The binder covered a patch of the cell division protein BolA, from Gammaproteobacteria, that ran from the start of the first helix across an acidic strand to a hydrophobic surface shared with a later helix. The binder was an antibody Fv. All structures and binding outcomes described here were predictions, with no experimental affinity data behind them.

Target sequence: MNKPEIAPIDHADITQRIVEQLPGAEVDVEGEDCNATVTVISDRFEGLASVKRQQMVLAGFADVLASGRLHALSVKPYTLAEWNERHTNLVQISL

Starting design: VH: EVQLLESGGGLVQPGGSLRLSCAASGFAFADNRMSWVRQAPGKGLEWVSAISRNGIFAYYADSVKGRFTISRDNSKNTLYLQMNSLRDEDTAVYYCAKTIEGAPFNVFDDWGQGTLVTVSS VL: DIQMTQSPSSLSASVGDRVTITCQASQDISNRLNWYQQRPGKAPKLLIFETSTLHTGVPSRFSGSGSGTDFTFTISSLQPEDIATYYCQQTRNQLTTFGQGTKLEIK

Folding the sequences together gives this model.
Amino acid sequence: MNKPEIAPIDHADITQRIVEQLPGAEVDVEGEDCNATVTVISDRFEGLASVKRQQMVLAGFADVLASGRLHALSVKPYTLAEWNERHTNLVQISL
Amino acid sequence: EVQLLESGGGLVQPGGSLRLSCAASGFAFADNRMSWVRQAPGKGLEWVSAISRNGIFAYYADSVKGRFTISRDNSKNTLYLQMNSLRDEDTAVYYCAKTIEGAPFNVFDDWGQGTLVTVSS
Amino acid sequence: DIQMTQSPSSLSASVGDRVTITCQASQDISNRLNWYQQRPGKAPKLLIFETSTLHTGVPSRFSGSGSGTDFTFTISSLQPEDIATYYCQQTRNQLTTFGQGTKLEIK
């Protein structure tokens, strides 16, 4: 008889935890539930180095990392200004 | 009271374009993820597209990807759907829908009354 | 895509009957399953979200249960105003999908 694996944290759970840590953040989650990549847009990152930004996001995941419900979470943290400079929407480009 | 009012539907030939609007009131529009959901005559519900509260992230069903563009103007409390390269199978009532407060994904607690798009030769 | 299959496609029942509709997901969606009611000629209305939580103002005769891939929606005592089509919806990820609907008629 095959024993089911521990159910991984899902994308909705990941998003909710990030928004609780960073109220008002924009969050996109991709990848597998337990090995996810998040893009997080928050002006709370202003002036902070990438490592500190990642630590702010990961602060809400200590329990699920310890229990094994989450194996890895890659964090792509941006301010809104940084995002806009890198990700110009072509529909919005007509000057 | 939450109100969502769609407009811009009409009759269009295949290959044509339409732009739908959804005027929102009675809630903090800029704090809410928004979606378009459609319903072909006599058929079920089909999610079309969603957009994050600041418009940074947009998501599309495979059936419309590359042809439809969702957008929003938070200063006008308005959601948009630009529909290009329209096909017969795009004929539907298009609903504007608001995500429930606190839910991270597309749980729709308020809906508009819909606007009809008919794509016909 | 996660496909949602509802059963039955339609049913007819008498006032006071217990009505059960099922929804099956093509893969595990945890508890991320919602139920909507669409009365004839009206926009859909949220009844239940996250499997079993009644949305504000929804009568207690409506309930939901299940987990994983198999979910059940129940009306404990059918009322005349419950004539509608009912849809399940998975919200496990950004690409939400609906079941094909169950049309409920009163005998």

Heavy- and light-chain residues carry the prefixes H: and L:, and target residues carry none. Numbering is sequential along each chain, not by an antibody scheme. Each trial was built on and compared with the reference, the best design up to that point.

## Trial 1: H:F105Y + L:Q94K

H:F105, in CDR-H3, rested against H11 and A12, while L:Q94, in CDR-L3, had no lasting contact. The pair was predicted to bind better than the starting design and became the reference. The tyrosine kept the ring contacts and added hydrogen bonds to T15 and the H11 backbone. The lysine formed a salt bridge with D28 and a hydrogen bond to the V29 backbone. Either substitution could have supplied the gain.

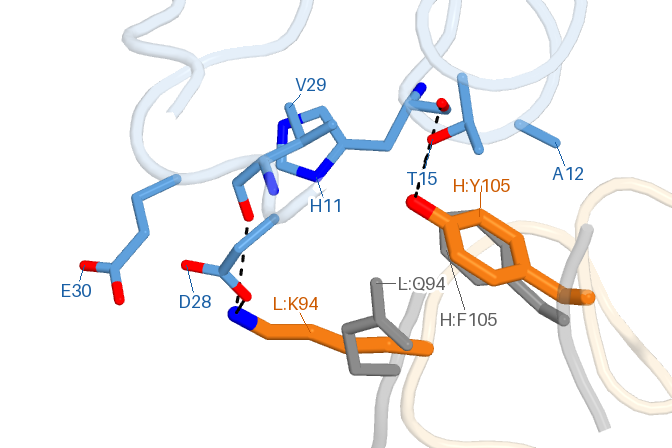
H:F105Y and L:Q94K with H11, A12, T15, D28, V29 and E30, old side chains in gray, new ones in orange and target residues in blue. The close-ups each come from a single predicted structure, whose polar contacts are dashed; only those that persist from model to model count as bonds in the text.

## Trial 2: H:G55Y + H:I56N + H:Y105D

In CDR-H2, H:G55 grazed E26 and H:I56 lay against E26, I41, L80 and W83; H:Y105 held H11, A12 and T15. Predicted binding went down sharply. H:Y55 added nothing, H:N56 hydrogen-bonded to E26 but left L80, and H:D105 retained only A12. Polar groups probably served poorly where an aliphatic side chain and a ring had covered the target.

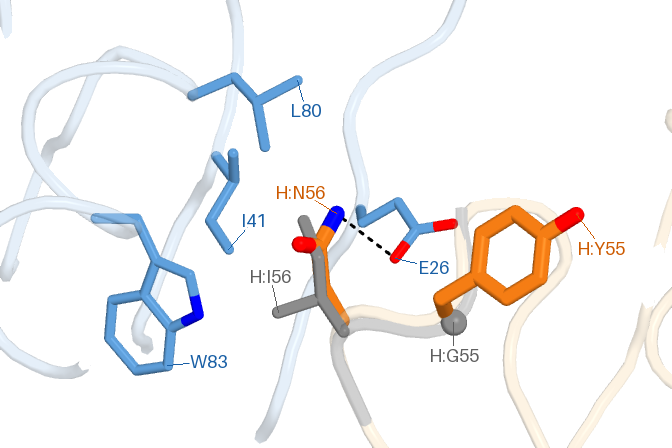
H:I56N and H:G55Y with E26, I41, L80 and W83.

## Trial 3: H:R53L + H:Y59K + H:Y105W

H:R53 touched G24 and E26 and hydrogen-bonded to the G24 backbone, H:Y59 bonded to D28, and H:Y105 lay on the first helix. The mutant was computed to be strongly affinity-reducing. H:L53 lost G24, H:K59 formed a salt bridge with D28, and H:W105 only brushed T15 and V27. The larger indole apparently could not take the tyrosine's place, though the other substitutions may have shared the cost.

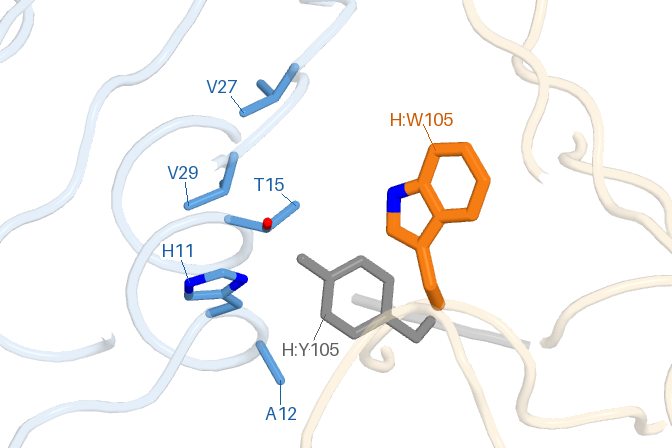
H:Y105W with H11, A12, T15, V27 and V29.

## Trial 4: H:R53Y + H:Y59H + L:N93L

H:R53 met G24 and E26, H:Y59 both bonded to and leaned on D28, and L:N93 had no steady partner. Against the reference, the variant was modelled as worse. H:Y53 bonded to the G24 and A25 backbones, H:H59 kept only the hydrogen bond, and L:L93 reached H11 and E32. Elsewhere, H:I56 left L80 and H:P104 left A12 and T15, suggesting that the new contacts came at the expense of existing packing.

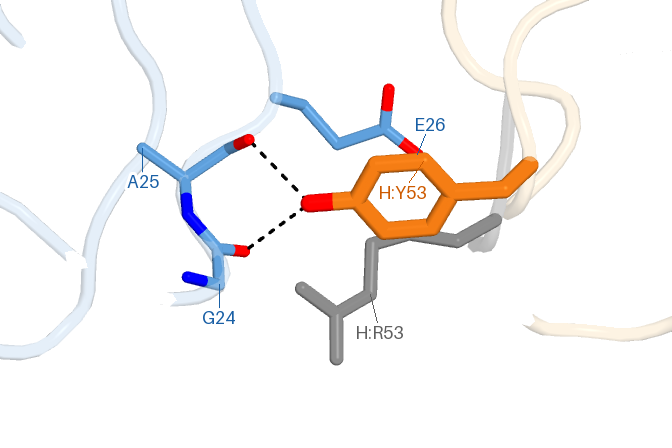
H:R53Y with G24, A25 and E26.

## Trial 5: H:F57K + L:N93H + L:K94F

H:F57 spread over E26, V27, D28, T39 and I41, L:N93 was unengaged, and L:K94 held D28 and V29. Binding was predicted to fall steeply. No reliable bound arrangement emerged, so new contacts could not be assigned. Removing both a broad aromatic contact and a salt bridge was a plausible cause.

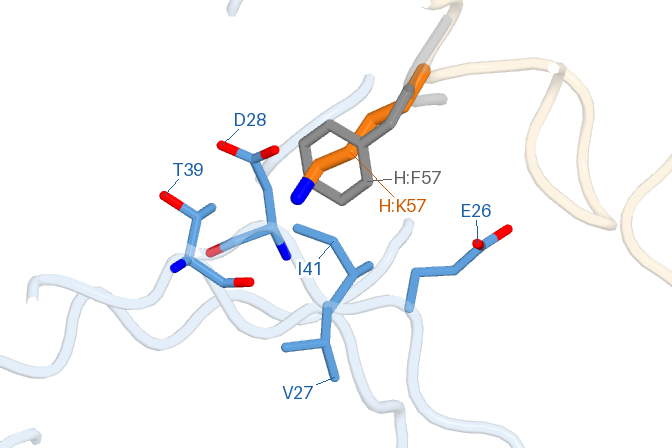
H:F57K, laid onto the earlier design's pose, with E26, V27, D28, T39 and I41.

## Trial 6: H:I56E + L:R32I

H:I56 occupied the hydrophobic surface of I41, L80 and W83, and L:R32, in CDR-L1, paired with D10 and touched A12. The prediction classed this mutant as strongly affinity-reducing. Its placement on the target was uncertain. A carboxylate would probably be unwelcome on a nonpolar surface beside E26, and isoleucine could not balance the charge of D10.

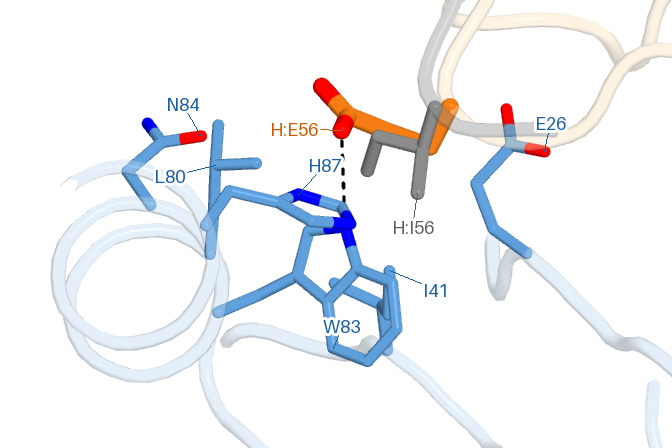
H:I56E with E26, I41, L80, W83, N84 and H87.

## Trial 7: H:N54L + H:I100H + L:K94P

H:N54 bonded to E26 through both backbone and side chain, H:I100 made no steady contact, and L:K94 engaged D28 and V29. The variant compared unfavorably with the reference in predicted binding. H:L54 kept the backbone bond and stayed against E26, which gained a salt bridge from H:R53. Neither H:H100 nor L:P94 engaged the target, making the lost lysine interactions the likeliest explanation.

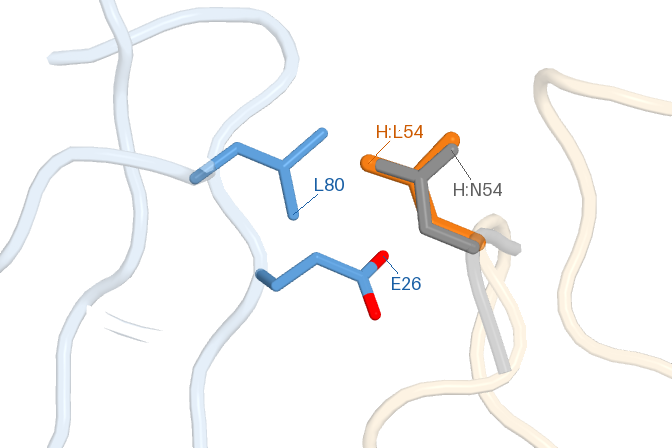
H:N54L with E26 and L80.

## Trial 8: H:S52N + H:P104N + L:R92H

H:S52 hydrogen-bonded to E26, H:P104 sat on A12, T15 and Q16, and L:R92 formed salt bridges with D10 and D33. Modelled binding went down. H:N52 switched to the V27 backbone, H:N104 disengaged, and L:H92 merely rested against D10. The proline's lost fit to the helix may have mattered, but contacts were surrendered at every substituted site.

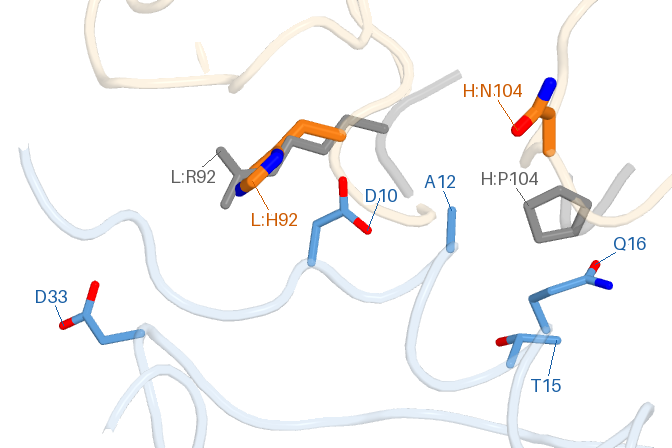
L:R92H and H:P104N with D10, A12, T15, Q16 and D33.

## Trial 9: H:R53K + H:Y105H + L:R32N

H:R53 bonded to the G24 backbone, H:Y105 to T15 and the H11 backbone, and L:R32 paired with D10. The mutant was predicted to be markedly affinity-reducing. H:K53 still touched G24 but no longer bonded to it, H:H105 kept only A12, and L:N32 offered D10 a neutral hydrogen bond. These shorter side chains seemingly lacked the reach, or the charge, of the originals.

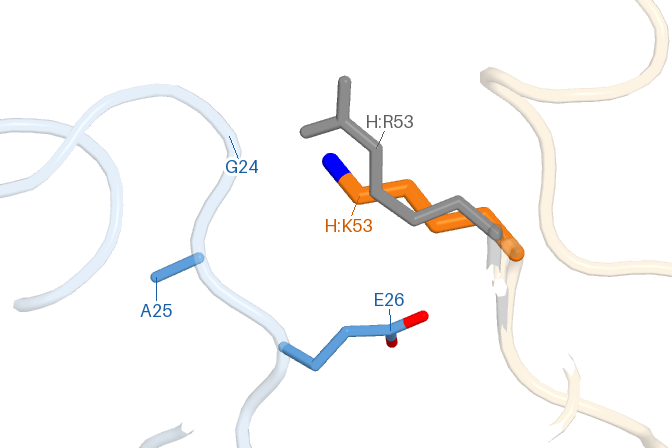
H:R53K with G24, A25 and E26.

## Trial 10: H:N54L + L:S30N

H:N54 was hydrogen-bonded to E26, and L:S30 scarcely reached D10. Predicted binding was better than that of the reference, which this variant replaced. H:L54 again kept the backbone bond, while the longer L:N30 hydrogen-bonded to D10. Salt bridges appeared from H:R53 to E26 and from L:R32 to D13. The amide at H:54 was therefore probably dispensable, and the setback in trial 7 more likely came from the accompanying substitutions.

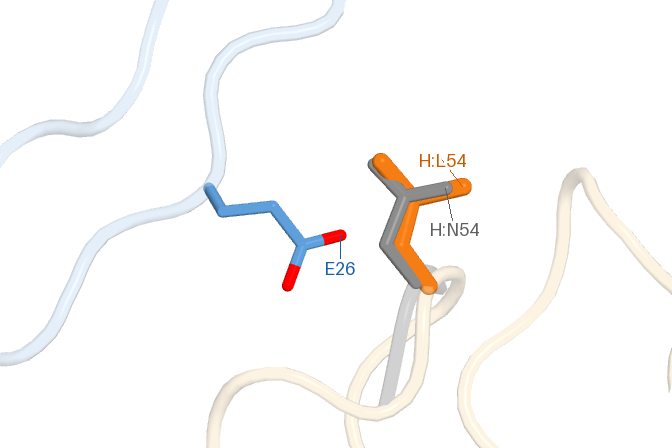
H:N54L with E26.

## Trial 11: H:F57M + H:P104I + L:R32M

H:F57 covered the strands and reached W83, H:P104 touched A12 and T15, and L:R32 paired with D10 and D13. Computed binding dropped a long way. The complex could not be modelled with confidence. Hydrophobic character alone was apparently insufficient, since methionine offered neither a flat ring nor a charge, and isoleucine lacked proline's backbone constraint.

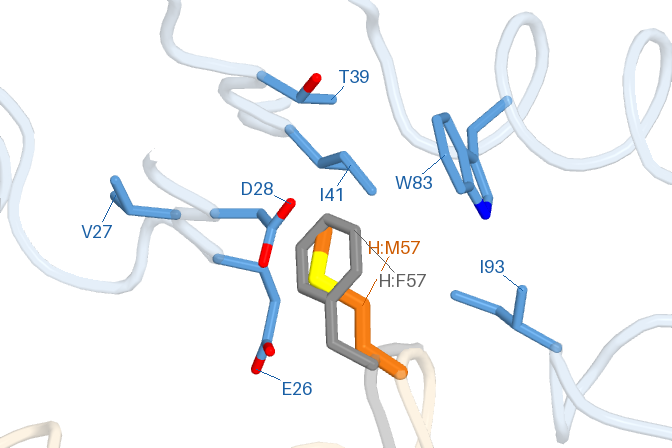
H:F57M with E26, V27, D28, T39, I41, W83 and I93.

## Trial 12: L:R92T + L:N93D + L:L95Y

L:R92 formed salt bridges with D10 and D33 and a backbone bond with A12, L:N93 skimmed H11, and L:L95 had no regular contact. The mutant was classified as affinity-enhancing in the prediction and became the reference. L:T92 gave up the salt bridges but kept the backbone bond, L:D93 lay against H11 and hydrogen-bonded to it, and L:Y95 remained unengaged. A closer fit to H11 may have outweighed the lost charge pairs, which suggested that they had not been the main loss in trial 8.

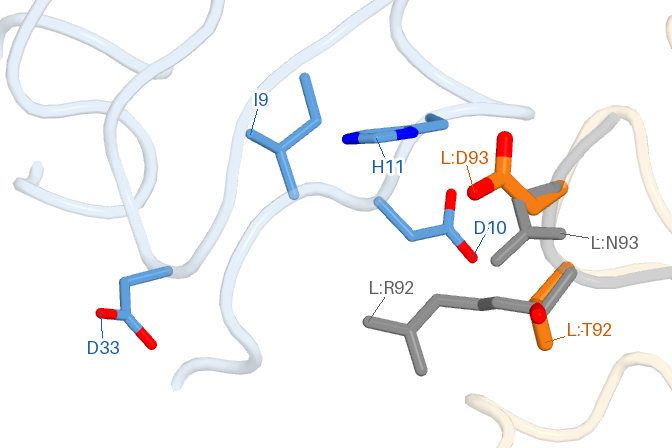
L:R92T and L:N93D with I9, D10, H11 and D33.

## Trial 13: L:R32Y + L:T92R

L:R32 touched D10 and A12 and formed a salt bridge with the former, while L:T92 bonded to A12 backbone to backbone. The variant was modelled as worse than the reference. L:Y32 kept the packing but reduced the salt bridge to a hydrogen bond. The restored L:R92 only grazed D10 and A12, and L:D93 lost H11. An arginine at L:92 thus seemed unable to stand in for one at L:32.

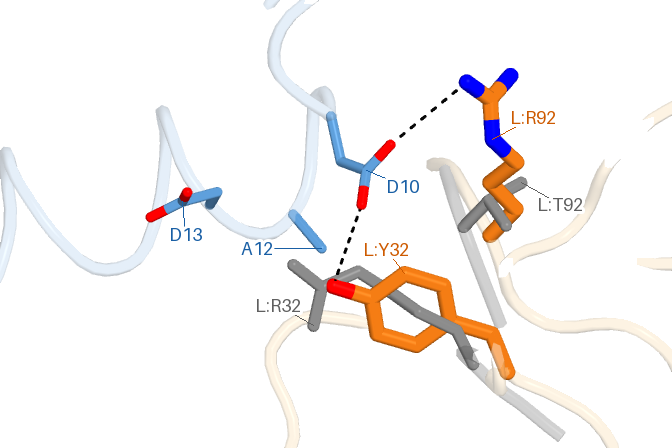
L:R32Y and L:T92R with D10, A12 and D13.

## Trial 14: H:S52A + H:R53Y

H:S52 hydrogen-bonded to E26, and H:R53 held G24 while its backbone bonded to E26. Predicted binding declined. H:A52 touched E26 without bonding, and H:Y53 made only glancing contact with V19 and G24 to E26. The backbone of H:G55 to H:F57 gained bonds to E26, but L:T92 lost its bond to A12. This rearrangement apparently did not repay the loss of the hydroxyl and the arginine.

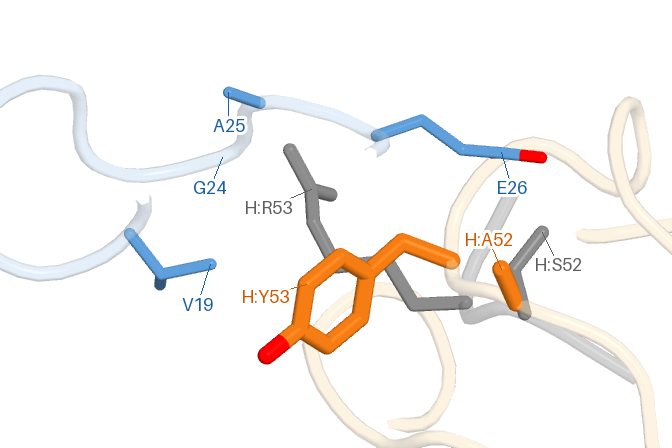
H:R53Y and H:S52A with V19, G24, A25 and E26.

## Trial 15: H:S52T + L:D28V + L:T51A

H:S52 bonded to E26, whereas L:D28 and L:T51, in CDR-L1 and CDR-L2, had no stable contacts. The mutant was computed to be affinity-enhancing and became the reference. H:T52 preserved the hydrogen bond, L:V28 settled against P8, and L:N30 gained a bond to the P8 backbone; L:A51 stayed clear of the target. Extending the interface onto P8 while removing a negative charge near an acidic surface could have accounted for the gain.

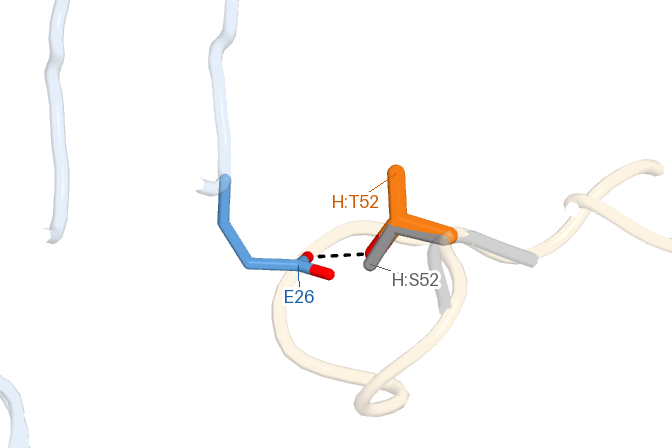
H:S52T with E26.

## What the target favored

The best design came from trial 15 and carried the substitutions of trials 1, 10, 12 and 15. It was predicted to bind far better than the starting design, with a confidently modelled interface.

Final design: VH: EVQLLESGGGLVQPGGSLRLSCAASGFAFADNRMSWVRQAPGKGLEWVSAITRLGIFAYYADSVKGRFTISRDNSKNTLYLQMNSLRDEDTAVYYCAKTIEGAPYNVFDDWGQGTLVTVSS VL: DIQMTQSPSSLSASVGDRVTITCQASQVINNRLNWYQQRPGKAPKLLIFEASTLHTGVPSRFSGSGSGTDFTFTISSLQPEDIATYYCQQTTDKYTTFGQGTKLEIK

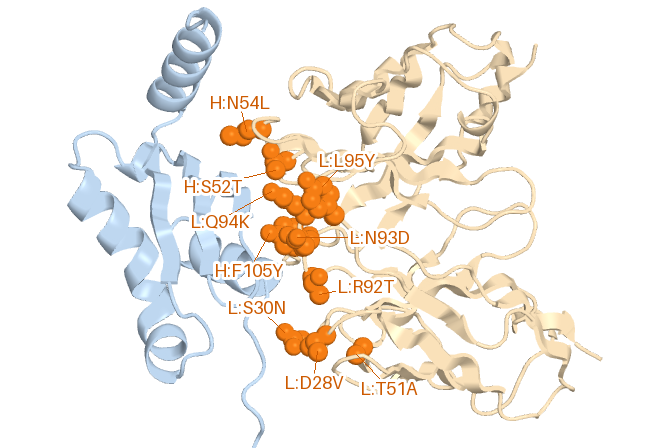
The whole final complex, with the target in pale blue, the binder in pale orange and side chains that differ from the start as orange spheres.

Because substitutions were always made in groups, each positional preference was an inference. On the strands, the predictions favored a small hydroxyl side chain at H:52 for E26, arginine at H:53 for G24, and tyrosine at H:59 and lysine at L:94 for D28, with the lysine also reaching V29 and E30. The surface around I41 and W83 suited isoleucine at H:56 and phenylalanine at H:57, while H:54 tolerated leucine.

At the first helix and the loop before it, the predictions favored proline at H:104, tyrosine at H:105, threonine at L:92 and aspartate at L:93 around H11 and A12. D10 was best served by arginine at L:32 and asparagine at L:30, and P8 by valine at L:28.

The predictions disfavored variants with polar or charged side chains at H:56 or H:57, and all those that replaced H:R53, H:Y105, L:R32 or L:K94. Despite the target's acidity, they did not reward positive charge everywhere: it appeared most useful at H:53, L:32 and L:94, and was dispensable at L:92.